Designing a minibinder against a BadM/Rrf2 family transcriptional regulator

Our target is a BadM/Rrf2 family transcriptional regulator from the PVC group of bacteria, with this sequence: MFKYGKTAQNAISAMSYLAKVYDGGETKISSKEIAEERQLPQTLVAKLLVTLSQAGLVDGARGPNGGYWLAKAPKDIVLYDIVRLFEKGGSGAMCPFGPDWCGNGEPCPLHDQLVELDGNLMSFLERTSLAVFEIGSQAEAGSGDSACYI

We start from a minibinder of 78 residues: NPPRLSRAEFRATIAAIQRLLDAGNFDEAFDLLFRFLDLLDEEEEQEEEGEEEEEEEEMLEEAEELAFELFSRLREHQ

Co-folded model of the target and the binder:
């Protein structure tokens, strides 16, 4: 089964907290606060945020009120923007026979199903933005009975 | 177990990152900063006393201050 790795999962987790508290970059969030809120080691969080900043997804400022913030609004950052920084395998990584096997000109029975599954994952990653983590987006009850949340 | 970073090694690394930033070698500064953070992350397993944890927090704070300067420089460069 495909999945993005632990590093990408941890990066999404850290980014989700920055999205949750996003206010246009006015509030800077320390790596310590992110680590505490997402139960990650602080040094790991700092490593992830450095990579995310290199990609233009995170900013930071020094000083007593310094810290990190999202460089773009949560709605403008999709999960794939994060995943692709830590996962190089793309669709080829899911093939049980490796990318070169299908190059013999005859597709295996699994190829079409794995391509479809990978396409569904890619569609999800490309359409799902960090806006889903903003506080306002989670405050209302879901459809149906009043206890349901989204 | 590999030895912990000494304060001298820490200071030398911070100075090296700062020199790379001053020279405009942002990719190299980024790589050295990341490797330094990676070393700090590895030392977490050897941490057993509060004084060692406090020293690691100081090192992390200084590394993050350099990261923030790097972020600012990269933004201006682009």
């Amino acid at each position: 089964m495909f999945k993005y790795g632990k590093t990408a999962q941890n990066a999404i987790s850290a980014m989700s907290y920055l999205a949750k508290v996003y206010d246009g970059g006015e509030t800077k969030i320390s790596s310590k606060e992110i680590a505490e809120e997402r139960q990650l080691p602080q040094t790991l969080v700092a490593k992830l945020l450095v990579t995310l900043s290199q990609a233009g997804l995170v900013d930071g400022a020094r000083g007593p009120n310094g810290g990190y913030w999202l460089a773009k609004a949560p709605k403008d950052i999709v999960l794939y923007d994060i995943v692709r920084l830590f996962e190089k395998g793309g669709s080829g990584a899911m093939c049980p026979f490796g990318p070169d096997w299908c190059g013999n000109g005859e597709p295996c029975p699994l190829h079409d199903q794995l391509v479809e599954l990978d396409g569904n994952l890619m569609s999800f990653l490309e359409r799902t933005s960090l806006a889903v983590f903003e506080i306002g987006s989670q405050a209302e009850a879901g459809s149906g009975d009043s206890a349901c949340y989204i | 177990n590999p030895p912990r970073l000494s304060r001298a090694e820490f200071r030398a690394t911070i100075a090296a990152i700062q020199r790379l930033l001053d020279a405009g070698n942002f990719d190299e500064a980024f790589d050295l900063l990341f490797r330094f953070l990676d070393l700090l992350d590895e030392e977490e397993e050897q941490e057993e006393e509060g004084e060692e944890e406090e020293e690691e927090e100081e090192m992390l704070e200084e590394a993050e201050e350099l990261a923030f300067e790097l972020f600012s420089r990269l933004r201006e460069h682009q």

The site has a helical part, where the target presents Thr43, Ala46, Lys47, Val50 and Gln54, and a region of strands and loop that includes Asp59, Arg62 and Tyr68. The binder's second helix lies against the helical part, with Asp38 and Asp41 forming salt bridges to target Lys47. Its third helix reaches across to the strands and loop.

Every structure and effect on binding here is a computed estimate, and none has been measured. Each design adds mutations to the binder that is the best design so far.

We begin with D41N, which in silico should leave affinity about where it is. Binder Asp41 rests on target Thr43 and pairs with Lys47. Asparagine gives up that salt bridge, but hydrogen bonds to target Thr43 and the backbone of Leu44, and binder Glu44 comes against Thr43. The gains seem to offset the loss, and we keep Asp41.

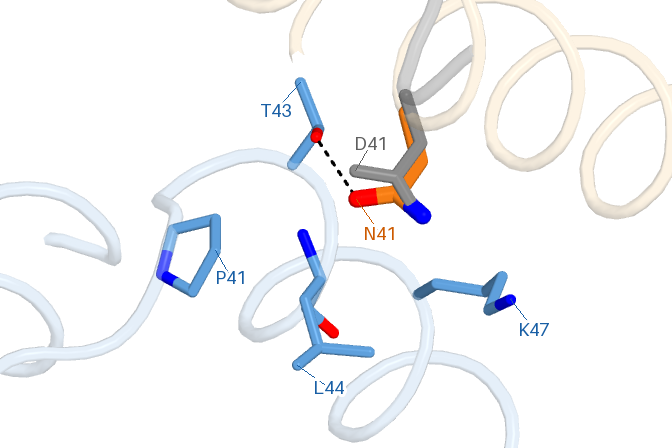
D41N beside target Pro41, Thr43, Leu44 and Lys47, with the old side chain gray, the new one orange and target residues blue. Here and below, any dashes link polar atoms that lie close in one sampled model; the discussion ignores those that don't recur across predictions.

For D41Q, the predicted change in binding is an increase. Glutamine also gives up the salt bridge, yet it hydrogen bonds to target Lys47 while lying against Thr43 and Leu44. It is a methylene longer than asparagine, which may be what lets it reach Leu44 without letting go of the lysine. This becomes the best design so far.

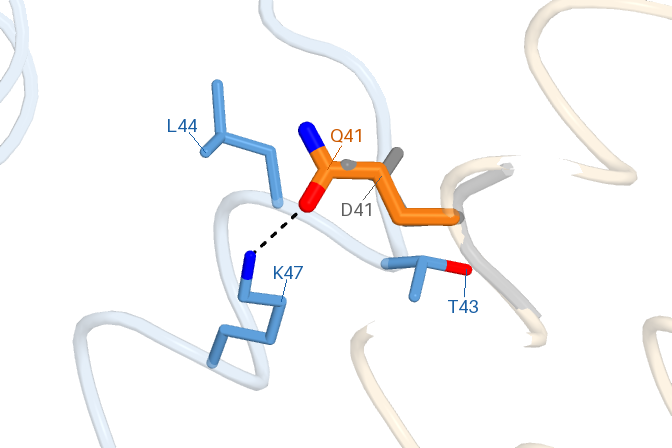
D41Q with target Thr43, Leu44 and Lys47.

L37F probably impairs binding, according to the prediction. Binder Leu37 sits against target Lys47, and with phenylalanine there the binder cannot be placed reliably. The ring may be hard to fit among its present neighbors, but we have no trustworthy contacts to check that against. Leu37 stays.

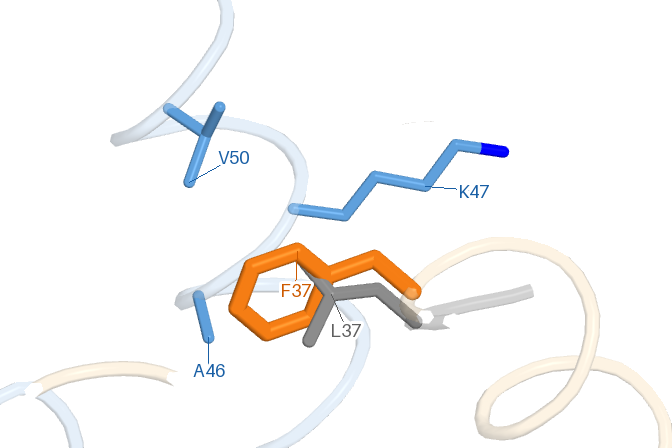
L37F with target Ala46, Lys47 and Val50.

Think of L70F with F71M as a neutral pair for predicted binding. Binder position 70 makes no lasting contact with the target either way. At 71, phenylalanine touches target Val50, Ser53 and Gly60, while methionine exchanges Val50 for Asp59 and Tyr68. Binder Glu44 also loses its hydrogen bond to the backbone of target Thr43. It looks like an even trade, and neither mutation is kept.

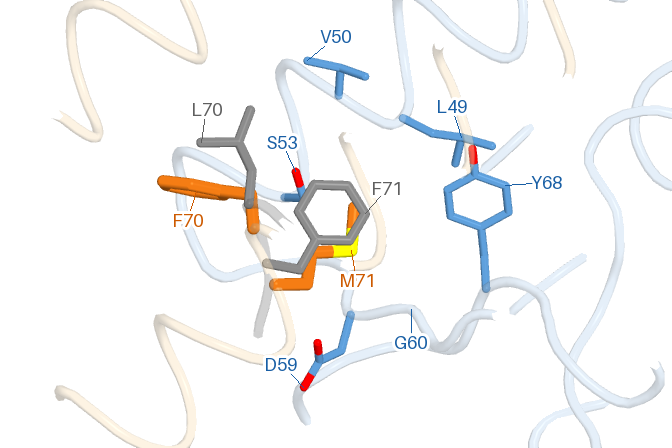
L70F and F71M with target Val50, Ser53, Asp59, Gly60 and Tyr68.

Here's the takeaway for E65D: modelled binding holds steady. Binder Glu65 forms a salt bridge with target Arg62, whereas the shorter aspartate simply leans on it. Binder Phe71 also slips off target Gly60. That particular salt bridge appears dispensable, but with nothing gained we stay with Glu65.

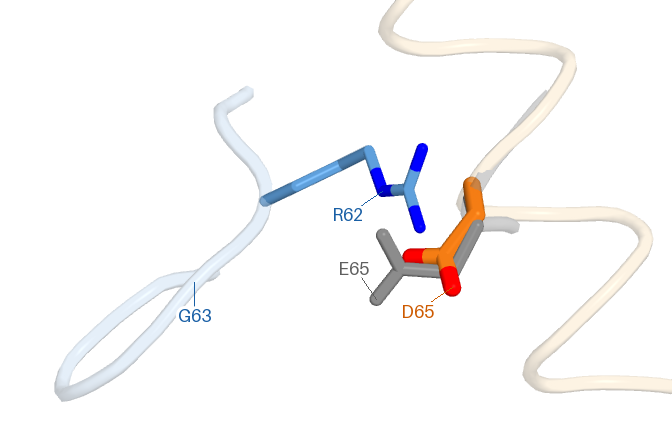
E65D with target Arg62 and Gly63.

In silico, F30H should not appreciably alter affinity. Phe30, on the binder's second helix, covers target Val50 and Gln54. Histidine leaves the valine but stays against Gln54 and hydrogen bonds to it, so a polar bond may be making up for lost hydrophobic contact. We keep Phe30.

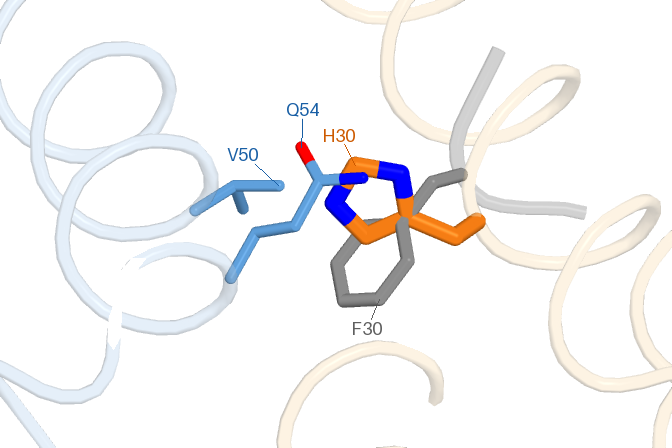
F30H with target Val50 and Gln54.

For E64D, the computed change in binding is a large decrease. Glu64, on the binder's third helix, hydrogen bonds to target Ser31 and Tyr68 and fits against Ala46. With aspartate, no dependable arrangement of the complex emerges. The charge is the same, so the likely problem is reach: a shorter side chain may fall short of those hydroxyls. Glu64 stays.

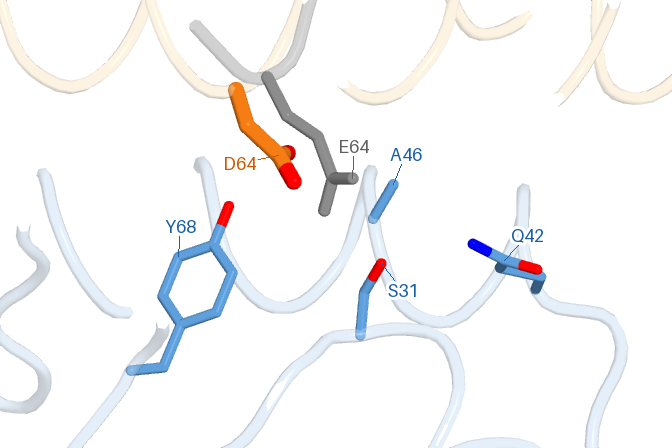
E64D with target Ser31, Gln42, Ala46 and Tyr68.

E65L probably impairs binding, and the predicted loss is large. Binder Glu65 pairs with target Arg62, and with leucine the binder's placement becomes uncertain. Remember that aspartate loses the same salt bridge at no evident cost. So the trouble may lie in putting a greasy, uncharged side chain beside the arginine. We drop this mutation.

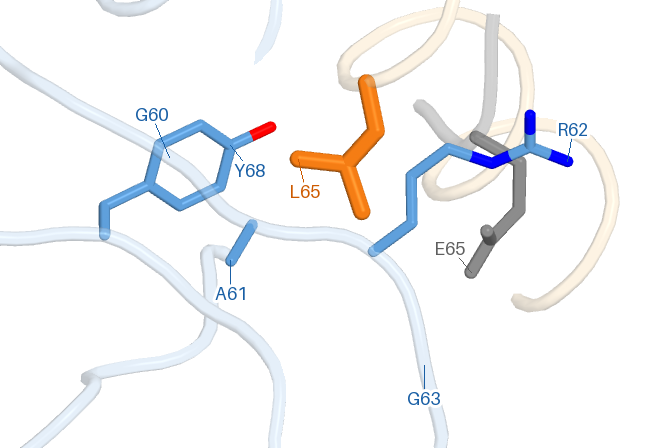
E65L with target Gly60, Ala61, Arg62, Gly63 and Tyr68.

Think of E44Y as a downgrade to expected binding. Glu44, on the binder's second helix, hydrogen bonds to both the side chain and the backbone of target Thr43. Tyrosine lies against target Pro41 instead. Aromatic rings often sit well on proline, but here that seems a poor return for the hydrogen bonds, and Glu44 remains.

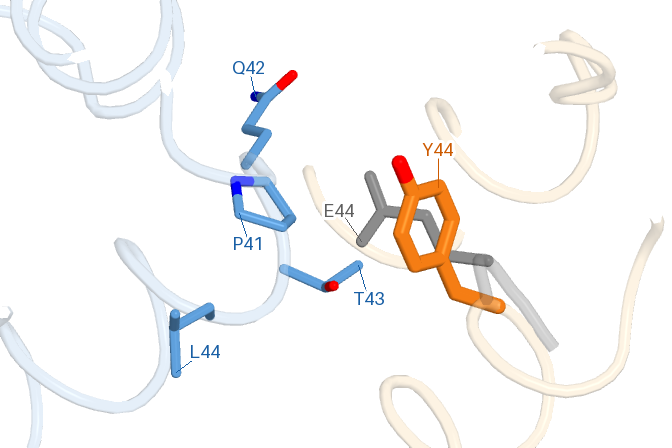
E44Y with target Pro41, Gln42, Thr43 and Leu44.

Here's the takeaway for F34M with E65D: predicted binding improves greatly. Binder Phe34 touches target Lys47, while the flexible methionine reaches both Lys47 and Val50. Binder Asp65 gives up the salt bridge and only grazes target Arg62 and Gly63. Along the binder's third helix, Leu60 gains target Ala46, Ala67 gains target Val50, and Phe71 exchanges target Gly60 for Gln54.

Since E65D alone is neutral on this same background, Met34 is the likelier cause, perhaps by letting both helices settle more closely, though the mutations could also cooperate. Both join Gln41 in the best design so far.

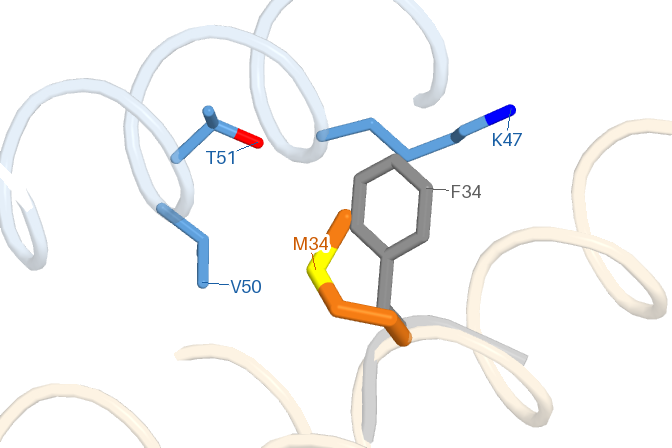
F34M with target Lys47, Val50 and Thr51.

In silico, E57Y should lower affinity for the target. Glu57, on the binder's third helix, makes a salt bridge with target Lys32. Tyrosine cannot supply that charge and only brushes target Gln42, so the ring apparently finds too little surface to compensate. We keep Glu57.

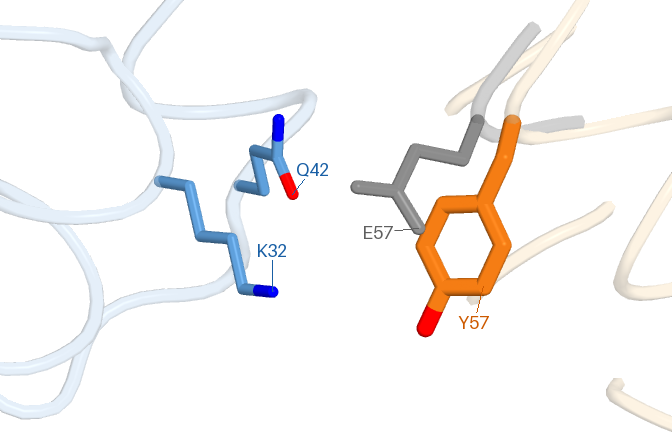
E57Y with target Lys32 and Gln42.

For Q41Y with E44A, the expected change in binding is a decrease. Binder Tyr41 touches target Thr43 and Leu44 but lacks glutamine's hydrogen bond to Lys47. Binder Ala44 loses the hydrogen bonds to target Thr43 and hardly reaches it. Elsewhere, binder Asp38 comes against target Lys47, and binder Ala67 leaves target Val50. Lost hydrogen bonding is a plausible reason, but we cannot divide the blame, and neither mutation goes forward.

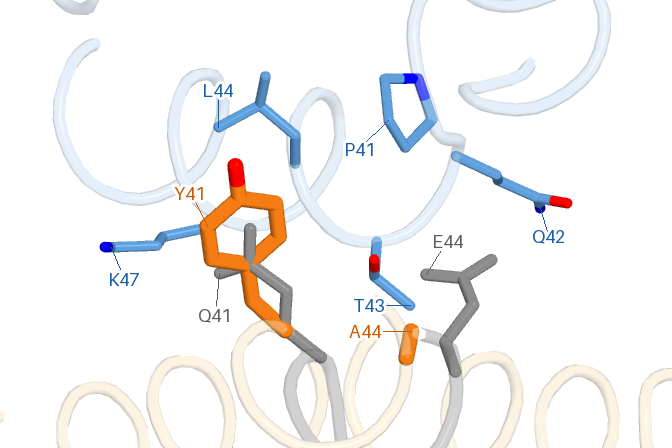
Q41Y and E44A with target Pro41, Gln42, Thr43, Leu44 and Lys47.

E57M with D65E probably makes little difference to modelled binding. Binder Met57 rests on target Gln42 and gives up the salt bridge to Lys32, while binder Glu65 recovers the one to target Arg62. Binder Met34 and Ala67 lose touch with target Lys47 and Val50, respectively. The effects may cancel or may each be small. Glu57 and Asp65 stay.

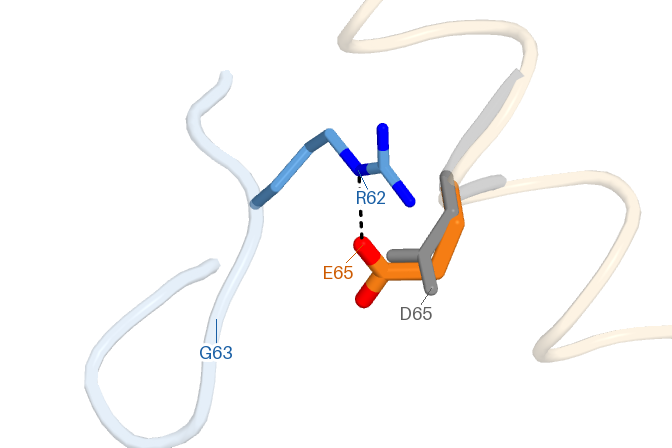
D65E with target Arg62 and Gly63.

Think of E64Q as a step down in predicted binding. Like glutamate, binder Gln64 hydrogen bonds to target Ser31 and Tyr68 and touches Ala46, but it no longer nestles against the tyrosine. Binder Met34 also leaves target Lys47, and binder Phe68 leaves target Gly67. A carboxylate generally accepts stronger hydrogen bonds than an amide, so together with E64D this suggests that both length and charge matter. We keep Glu64.

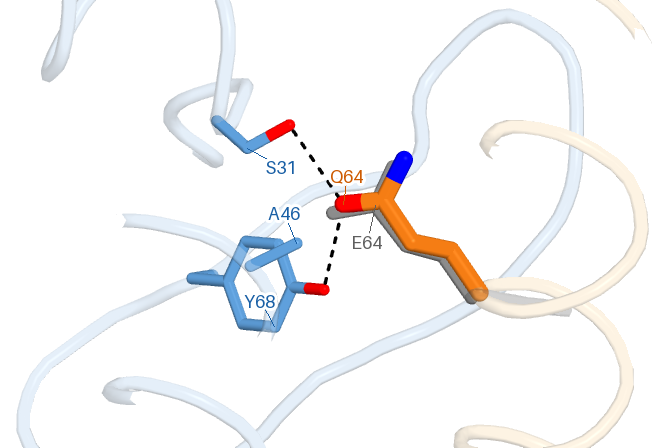
E64Q with target Ser31, Ala46 and Tyr68.

Now L37F comes up again, and here's the takeaway: computed binding improves. Binder Leu37 touches target Lys47, and phenylalanine extends that contact to Val50. There are losses too: binder Phe30 leaves target Val50, binder Phe68 leaves target Gly67, and binder Gln41 no longer hydrogen bonds to target Lys47.

Why does the same mutation fare differently? The binder now carries Met34 and Asp65, and position 34 is about one helical turn from 37. Methionine may leave room for a ring that Phe34 would crowd. Phe37 enters the best design so far.

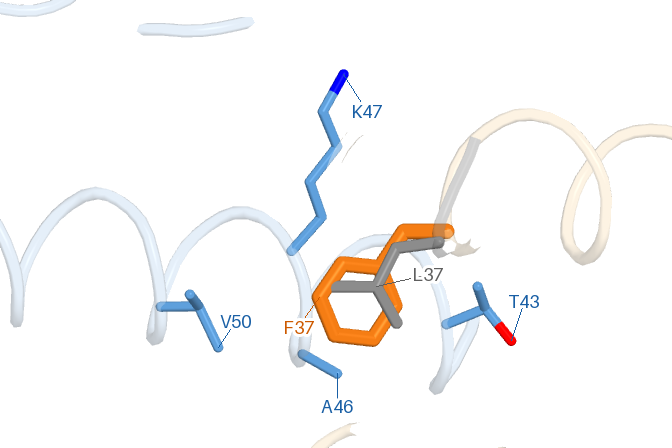
L37F with target Thr43, Ala46, Lys47 and Val50.

In silico, M34D should lower affinity sharply. Binder Met34 lies across target Lys47 and Val50, while aspartate scarcely meets the lysine despite its opposite charge. Binder Leu40 and Gln41 both come off target Thr43. New contact between binder Phe37 and target Ala46, and a salt bridge from binder Arg75 to target Asp59, do not make up for it. Position 34 seems to need a hydrophobic side chain, and Met34 stays.

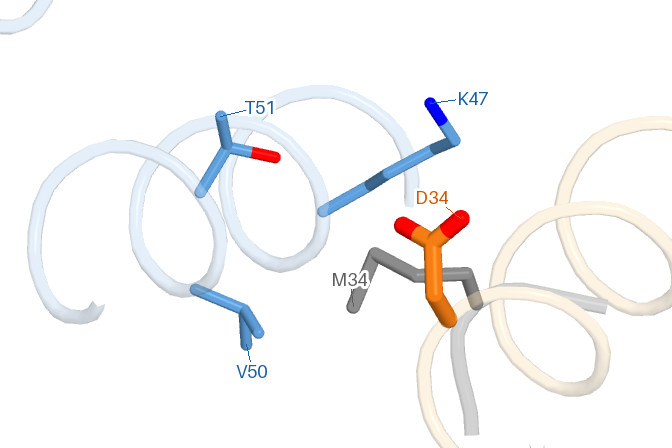
M34D with target Lys47, Val50 and Thr51.

For F30S with L60M, the predicted change in binding is a steep decrease. Binder Ser30 replaces the ring's contact on target Gln54 with a hydrogen bond. Binder Met60 keeps leucine's contacts with target Gln42 and Thr43 but loses Ala46. Binder Phe37 shifts from target Val50 to Ala46, and although the third helix gains contact with target Gly67 and Tyr68, binder Glu44 loses a hydrogen bond to target Thr43 and binder Glu57 its salt bridge to target Lys32. Either mutation could be responsible, and both are dropped.

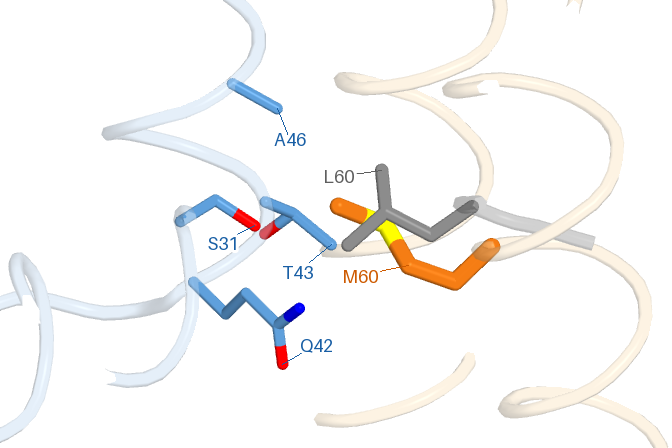
L60M with target Ser31, Gln42, Thr43 and Ala46.

L60F with S72R probably impairs binding severely, going by the prediction. Binder Phe60 meets target Gln42, Thr43 and Ala46 just as leucine does, and binder position 72 has no stable target contact before or after. Binder Phe30 and Leu33 pick up target Val50 as Phe37 loses it, binder Leu40 leaves target Thr43, and the salt bridge to target Lys32 breaks. A bulkier residue at 60 might tilt the binder, but we cannot exclude an effect of the arginine. Neither is kept.

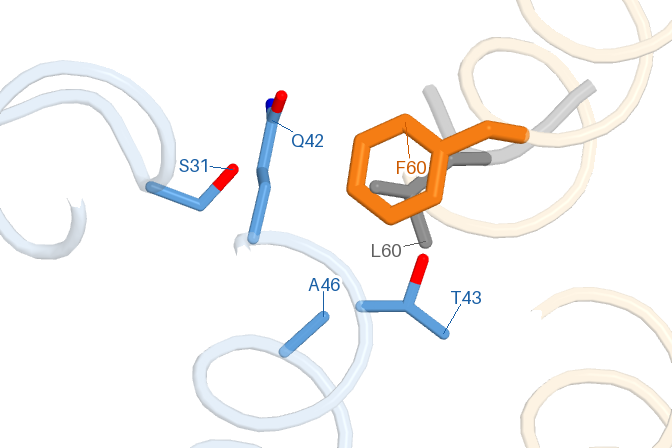
L60F with target Ser31, Gln42, Thr43 and Ala46.

Here's the takeaway for F37H with D65E: expected binding deteriorates badly. Beforehand, binder Phe37 covers target Lys47 and Val50, and binder Asp65 touches target Arg62. Afterward, the complex is too uncertain for us to read contacts. Glu65 is tolerated in earlier designs, so suspicion falls on the more polar histidine at a hydrophobic spot, though this design does not isolate it. We keep Phe37 and Asp65.

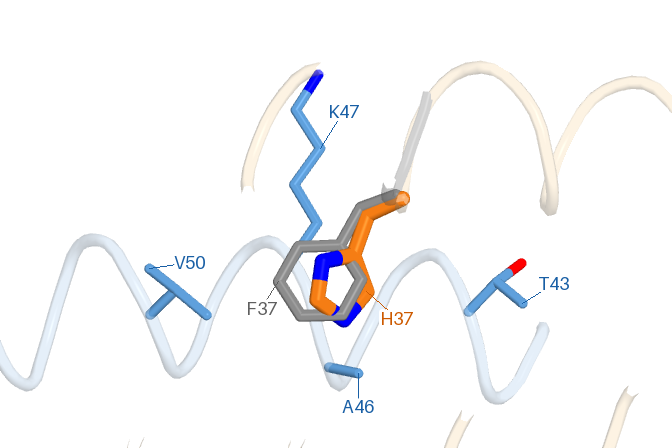
F37H with target Thr43, Ala46, Lys47 and Val50.

The best design overall therefore carries F34M, L37F, D41Q and E65D. Its interface is modelled with confidence, and it is predicted to bind far better than the starting design. Here is its sequence: NPPRLSRAEFRATIAAIQRLLDAGNFDEAFDLLMRFFDLLQEEEEQEEEGEEEEEEEEMLEEAEDLAFELFSRLREHQ

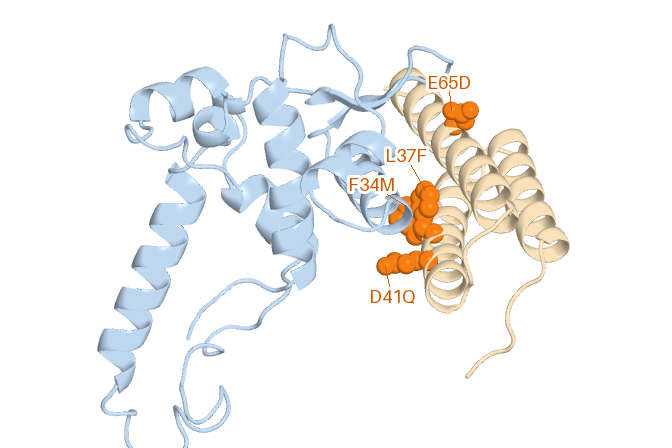
The final complex, with the target pale blue, the binder pale orange and the side chains that differ from the start as orange spheres.

So what does this target want from a binder? On the binder's second helix, the predictions favor hydrophobic cover for target Val50 and Lys47, from a flexible methionine at 34 and a phenylalanine at 37, a ring that helps only in the design carrying Met34 and Asp65. Binder Asp38 supplies the lysine's countercharge. Near target Thr43 they favor long polar side chains, binder Gln41 and Glu44, while at binder position 30 either phenylalanine or histidine suits target Gln54.

On the third helix, they favor glutamate at 64, with the reach and charge for target Ser31 and Tyr68, along with glutamate at 57 opposite target Lys32 and either acidic residue at 65 beside target Arg62. Binder Leu60, Ala67, Phe68, Glu69 and Phe71 complete that face, though none is mutated on its own.

The predictions argue against aspartate at binder position 34, a shorter or neutral residue at 64, leucine at 65, and tyrosine in place of the glutamates at 44 and 57. They also favor giving a rejected mutation another try once its neighbors have changed.